# A minibinder for a Bacillus DUF192 domain-containing protein

Target sequence: MKLLNTANGIVVAERITNAHSFFSRLKGLMFTRAFPAGSALHIQPCRSIHTFFMNYAIDVVFVDSHFEVVAVLENMQPKRVSKVYSEAASAIELPAGTIERTGINPGMILTRIRRGGNDL

Starting design, a 66-residue minibinder: DEEDPEVIDYSRLNPRAFALVTQAVVALMQGDFEEGRRLLERAREEDPRFTPRKQARIIEYFRDLQ

Backbone model:
Amino acid sequence: MKLLNTANGIVVAERITNAHSFFSRLKGLMFTRAFPAGSALHIQPCRSIHTFFMNYAIDVVFVDSHFEVVAVLENMQPKRVSKVYSEAASAIELPAGTIERTGINPGMILTRIRRGGNDL
Amino acid sequence: DEEDPEVIDYSRLNPRAFALVTQAVVALMQGDFEEGRRLLERAREEDPRFTPRKQARIIEYFRDLQ
Repeated sequence: MKLLNTANGIVVAERITNAHSFFSRLKGLMFTRAFPAGSALHIQPCRSIHTFFMNYAIDVVFVDSHFEVVAVLENMQPKRVSKVYSEAASAIELPAGTIERTGINPGMILTRIRRGGNDL
Repeated sequence: DEEDPEVIDYSRLNPRAFALVTQAVVALMQGDFEEGRRLLERAREEDPRFTPRKQARIIEYFRDLQ
């Protein structure tokens, strides 16, 4: 699955993976050495993000149940905790700089598309 | 009411307070909320930079996660 910004047609990530279990949602990217290029982590349900045990900055996009962007956190440094975004249904963690590069802003709608489906 | 920043920074605590906060986060991740709260109270005593607001933000994260 790719992640697309529908407002401008830009591919946000070439691979989006999901974290749905309590422990995977809690763990996120903790204890990892780097964020894989072109990747996104979708954490659902999620209304708040922490970076307590991370060693690099990330970008975070909070979306509602329709994948409309409700908030963005650019370059969220290690050892941080965000507030709870009451309108968020889930969060998408991205490599630092992705929000600026792909033009993501509140009110835009993101979508997931199959990687091979475009060949048909 | 501007005292609810979108992101709170815990990196500038003194080393003893940061260790206590770190231990508290581990306890909370393991579901030991009594121990987690106790360690956060100890961190409050160790460094005035660990304010009630910074403590509350951690507790709210774990409460909302469940």

The site on the target combined an exposed strand, running from Lys79 to Ser82, with loops bearing Arg47, Ser48, His50, Phe52 and Phe53, and a helical stretch containing Phe22 and Phe23. The starting binder paired a short strand with the target's strand and laid its first and third helices across the neighbouring surface. Every structure and binding outcome here was computed, and none came from an experiment.

Each trial was made on the working design, meaning the best design up to that point, and compared with it.

## Trial 1

Leucine 65 to asparagine changed a residue near the end of the binder's third helix. The leucine had rested against the target's Phe22, Arg25 and Leu26, with a backbone hydrogen bond to Arg25. Predicted affinity was about the same, and the working design was retained. Asn65 hydrogen-bonded to the target's Ser48, which may have offset the lost hydrophobic packing.

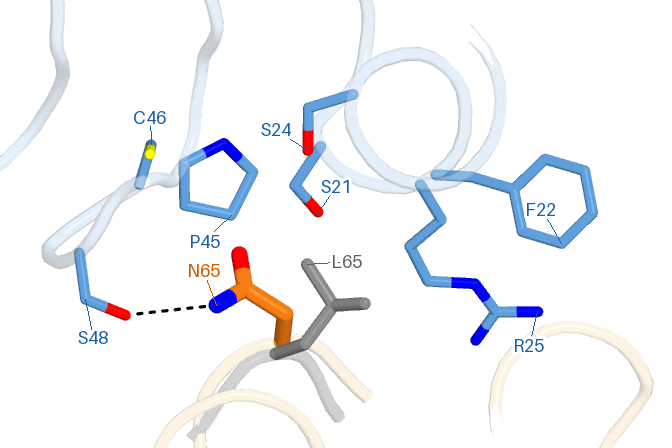
Leucine 65 to asparagine near the target's Phe22, Arg25 and Ser48, with the old side chain gray, the new one orange and target residues blue. These views use one predicted model apiece and draw its polar contacts as dashes; the text counts only contacts that most of the models share.

## Trial 2

Tyrosine 10 to aspartate was combined with isoleucine 58 to leucine. Tyr10, just past the binder's strand, had touched the target's Phe52 and Val81 and made a backbone hydrogen bond with Lys79. Ile58, in the third helix, had also touched Phe52. The pair was predicted to impair binding severely, and no reliable complex emerged. A charged aspartate would be a poor match for that hydrophobic patch, although the leucine may share responsibility.

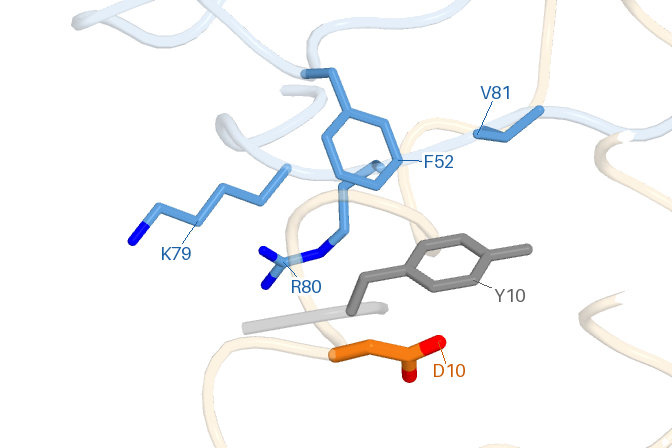
Tyrosine 10 to aspartate, overlaid on the earlier pose, with the target's Phe52, Lys79 and Val81.

## Trial 3

Arginine 57 to glutamate reversed a charge in the binder's third helix. The arginine had lain along the target's Val81, Ser82 and Lys83 and hydrogen-bonded to the backbone of Val81. This variant underperformed badly in silico and could not be placed on the target with confidence. Glutamate is shorter and cannot donate a hydrogen bond to a backbone carbonyl, so it probably could not secure the strand as arginine had.

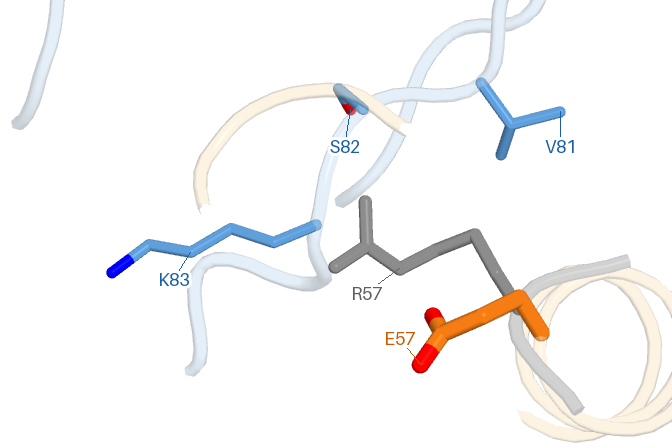
Arginine 57 to glutamate beside the target's Val81, Ser82 and Lys83.

## Trial 4

Arginine 57 to serine put a small, neutral side chain at the same contact with the target's Val81 to Lys83. Predicted affinity was far lower. Ser57 only grazed Val81. The binder's Glu6 gained a salt bridge with the target's Lys83, and its Glu60 met Val84, but these did not compensate. Since a neutral replacement also fared poorly, the likely problem was the loss of arginine's reach and hydrogen bond.

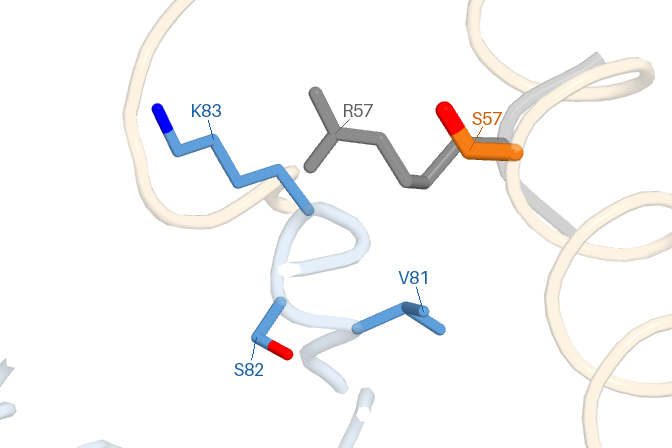
Arginine 57 to serine, shown with the target's Val81, Ser82 and Lys83.

## Trial 5

Valine 7 to glycine accompanied tyrosine 10 to phenylalanine. Val7, on the binder's strand, had contacted the target's Leu73, Met76 and Arg80, while Tyr10 had sat against Phe52 and Val81. Together they were predicted to diminish binding greatly, leaving no trustworthy pose. Glycine removes the side chain and tends to destabilize strands, which makes it a plausible cause, but the loss of the tyrosine hydroxyl was not tested separately.

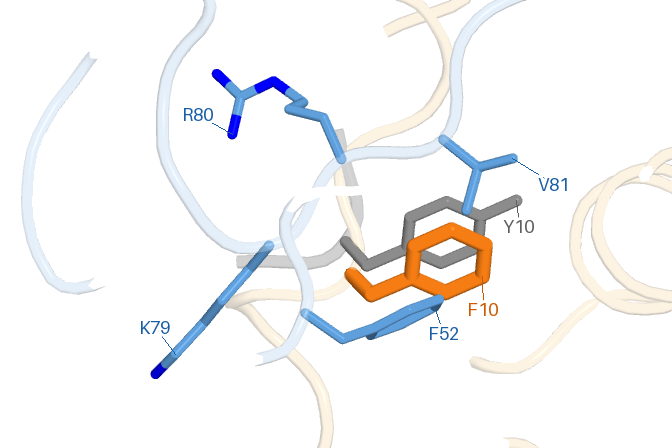
Tyrosine 10 to phenylalanine among the target's Phe52, Lys79, Arg80 and Val81.

## Trial 6

Methionine 29 to glutamate placed a charge in the binder's first helix, where the methionine had nestled against the target's Leu26, Met30 and Phe53. The mutation was predicted to improve binding, and this variant became the working design.

Glu29 touched the target's Phe22 and hydrogen-bonded to His50. A carboxylate is a good partner for a histidine ring, so this apparently hydrophobic spot may have had a polar need that methionine left unmet. Elsewhere, the binder's Glu6 gained a salt bridge to Lys83, while its Phe62 and Leu65 lost contact with the target's Leu26 and Phe22, respectively.

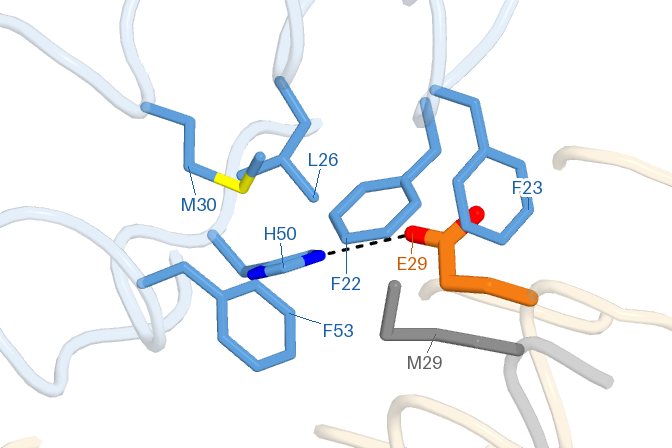
Methionine 29 to glutamate, with the target's Phe22, Leu26, Met30, His50 and Phe53.

## Trial 7

Valine 7 to glutamine was paired with arginine 57 to valine. The binder's Val7 had contacted the target's Leu73, Met76 and Arg80, and Arg57 had held the backbone of Val81. The variant fell far short of the working design in silico. Gln7 kept only the Arg80 contact, and Val57 touched Val81 without a hydrogen bond. Judging from the earlier mutations at position 57, losing the arginine could be explanation enough, so the effect of glutamine remained uncertain.

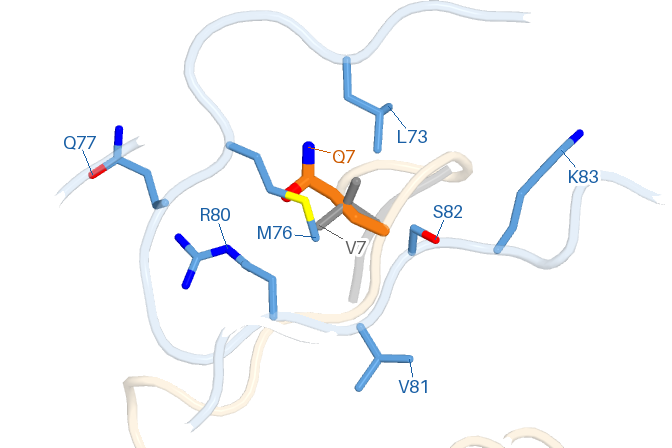
Valine 7 to glutamine near the target's Leu73, Met76 and Arg80.

## Trial 8

Arginine 57 to asparagine and tyrosine 61 to phenylalanine both altered the binder's third helix. Arg57 had run along the target's strand, and Tyr61 had covered Ser48, Ile49 and His50. Binding was predicted to be greatly impaired. Phe61 preserved the tyrosine's contacts and added Val81, whereas Asn57 made no lasting contact. This pointed to position 57, where even a hydrogen-bond donor seemed inadequate if it was short.

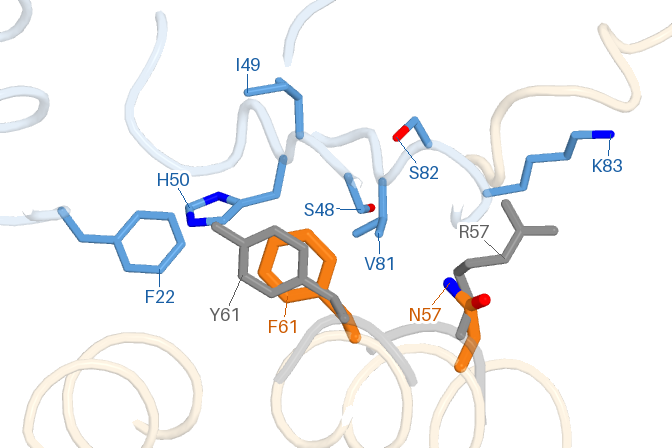
Tyrosine 61 to phenylalanine and arginine 57 to asparagine, with the target's Ser48, Ile49, His50 and Val81.

## Trial 9

Aspartate 64 to alanine was made along with leucine 65 to asparagine. The binder's Asp64 had touched the target's Val84 and formed a salt bridge with Arg47. Leu65 by now had no stable contact with the target. The combination was predicted to boost binding and was carried forward as the working design.

Ala64 kept the Val84 contact, and Asn65 hydrogen-bonded to the backbone of Arg47 and Ser48. Trading an exposed salt bridge and an idle leucine for backbone hydrogen bonds may have seated the helix end better. Asn65 alone had been neutral in trial 1, but there it had displaced a leucine that was still making contacts. The gain therefore could not be assigned to either mutation.

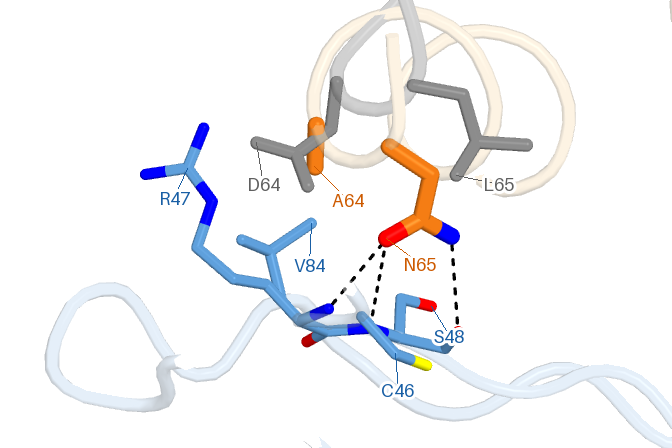
Aspartate 64 to alanine and leucine 65 to asparagine beside the target's Arg47, Ser48 and Val84.

## Trial 10

Glutamate 6 to alanine and isoleucine 8 to tyrosine changed the binder's strand and the residue leading into it. Glu6 had touched the target's Leu73 and hydrogen-bonded to Tyr85. Glu6 and Ile8 had also made backbone hydrogen bonds with Lys83 and Val81, respectively. Predicted affinity was much lower. Both new residues merely brushed the target, and the binder's Arg57 lost its bond to Val81. Either side-chain change may have disturbed the strand pairing, even though that pairing ran through backbone atoms.

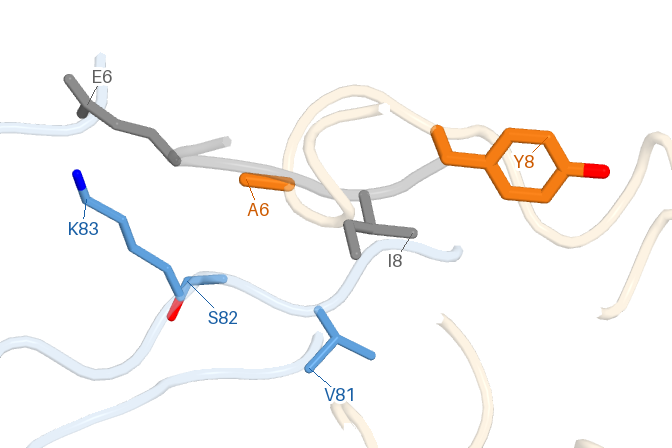
Glutamate 6 to alanine and isoleucine 8 to tyrosine, with the old binder overlaid on the new pose near the target's Val81, Ser82 and Lys83.

## Trial 11

Tyrosine 10 to leucine came with threonine 22 to histidine. The binder's Tyr10 had touched the target's Phe52, Lys79, Arg80 and Val81, and Thr22, in the first helix, had touched Phe53. The variant underperformed in silico. Leu10 retained the Phe52 contact and the backbone bond to Lys79 but lost the other packing, while His22 still met Phe53. The smaller leucine probably filled the space less well, though an effect of the histidine could not be excluded.

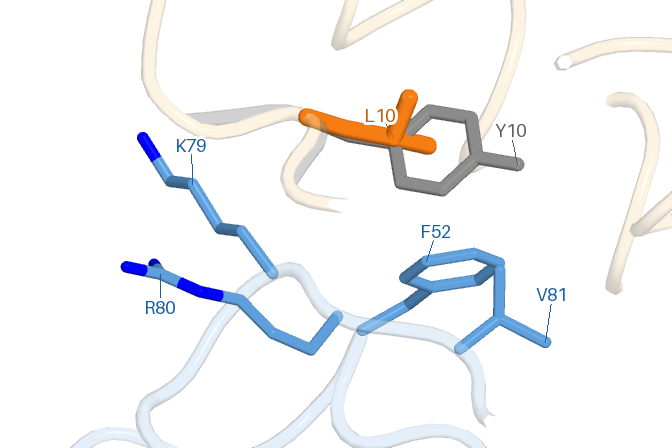
Tyrosine 10 to leucine, shown with the target's Phe52, Lys79, Arg80 and Val81.

## Trial 12

Threonine 22 to serine was joined by glutamate 35 to arginine. The binder's Thr22 had leaned on the target's Phe53, while Glu35, in the second helix, had no regular contact with the target. Predicted binding was essentially unchanged, and the working design stood. Ser22 only skimmed Phe52 and Phe53, and Arg35 remained uninvolved, suggesting that neither position contributed much.

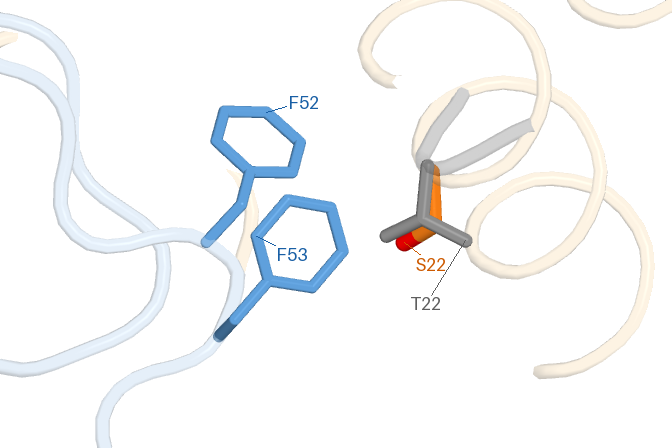
Threonine 22 to serine next to the target's Phe52 and Phe53.

## Trial 13

Threonine 22 to serine was next made alone, removing a methyl group from the binder's contact with the target's Phe53. It performed on a par with the working design in silico. Ser22 again made only slight contact, so the threonine's packing appeared dispensable, and Arg35 had probably not been masking a loss.

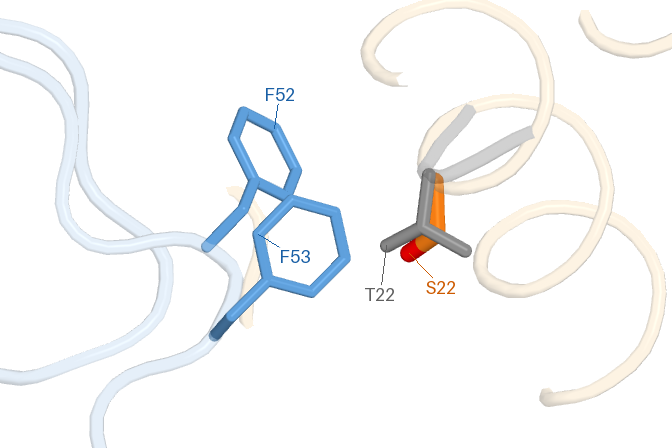
Threonine 22 to serine as a single mutation, with the target's Phe52 and Phe53.

## Trial 14

Proline 5 to asparagine changed the binder's opening loop, where the proline had hardly reached the target's Lys83. Predicted affinity stayed level, and the mutation was not kept. Asn5 was just as marginal a contact, consistent with a position at the rim of the interface.

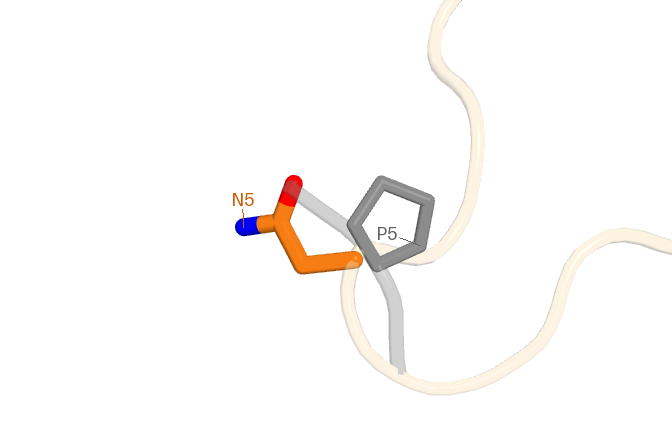
Proline 5 to asparagine, with no target residue close enough to be drawn.

## Trial 15

Glutamine 30 to leucine altered a residue of the binder's first helix that had touched the target's Phe23. It was predicted neither to improve nor to impair binding appreciably, so the working design remained. Leu30 touched the same ring. The contact may have been too exposed for extra hydrophobicity to matter.

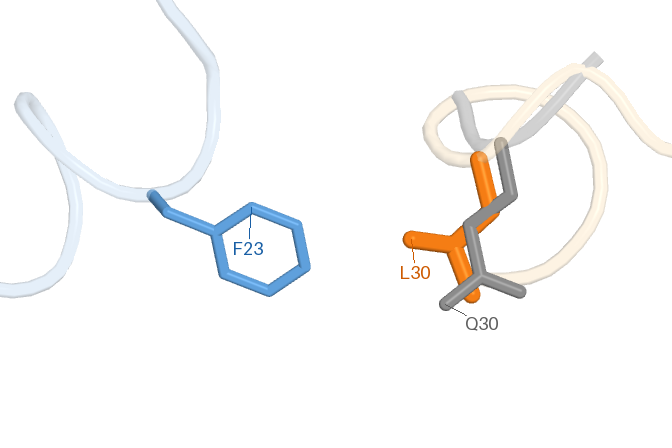
Glutamine 30 to leucine against the target's Phe23.

## Trial 16

Aspartate 9 to histidine was combined with alanine 64 to leucine. Asp9, on the binder's strand, had formed a salt bridge with the target's Arg80, and Ala64 had touched Val84. The two were predicted to diminish binding sharply. His9 still touched Arg80 but without the salt bridge, and the binder's Tyr10 and Ser11 lost their packing against Lys79. Leu64 kept Val84 and added a backbone hydrogen bond to Arg47. The lost contacts clustered around position 9, making histidine the likelier cause, although leucine's bulk could also have shifted the binder.

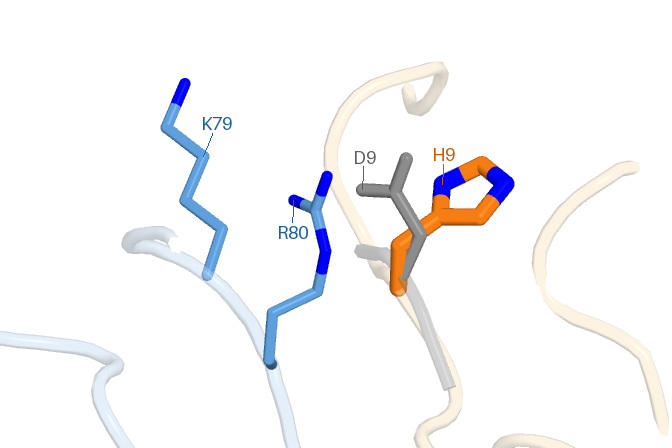
Aspartate 9 to histidine beside the target's Lys79 and Arg80.

## Trial 17

Glutamate 6 to lysine and tyrosine 10 to tryptophan flanked the binder's strand. Glu6 had hydrogen-bonded to the target's Tyr85 and the backbone of Lys83, and Tyr10 had fitted between Phe52 and the target's strand. Predicted affinity was far lower, with no dependable bound arrangement. Lysine would bring a positive charge close to Lys83, and tryptophan might be too large for the space, but these possibilities could not be separated.

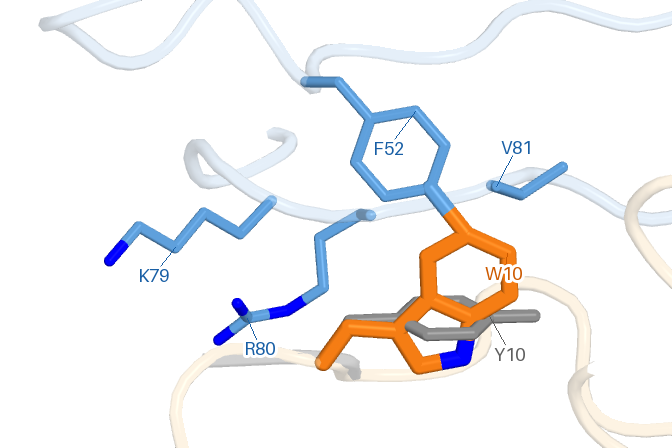
Tyrosine 10 to tryptophan among the target's Phe52, Lys79, Arg80 and Val81.

## The final design

The best design overall came from trial 9 and carried methionine 29 to glutamate, aspartate 64 to alanine and leucine 65 to asparagine. It outperformed the starting design in silico, and its interface was predicted with confidence.

Final sequence: DEEDPEVIDYSRLNPRAFALVTQAVVALEQGDFEEGRRLLERAREEDPRFTPRKQARIIEYFRANQ

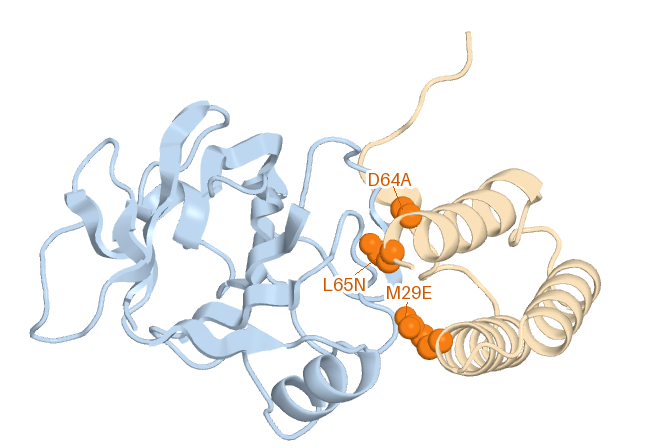
The whole final complex, with the target pale blue, the binder pale orange and the side chains that differ from the start as orange spheres.

## What this target wants from a binder

The predictions favored a binder strand paired with the backbone of the target's Lys79, Val81 and Lys83, reinforced by a long hydrogen-bond donor at binder position 57. Every variant lacking Arg57 fared far worse. Around the strand, they favored acidic residues at 6 and 9, near the target's Lys83 and Arg80, branched hydrophobic residues at 7 and 8, and tyrosine at 10. These preferences were less certain because they came from paired mutations.

In the favored designs, the binder's Phe18, Val21, Val25 and Ile58 covered the target's Phe52, and Tyr61 lay over Ser48 to His50. The predicted gains came from glutamate at 29, near His50 and Phe22, and from alanine at 64 together with asparagine at 65, which bonded to the backbone of Arg47 and Ser48. Binder positions 5, 22, 30 and 35 tolerated modest changes or, at 35, even a charge reversal, without benefit.

The predictions argued against shortening Arg57, removing the acids that face the target's basic strand, or disturbing the side chains that support the strand pairing.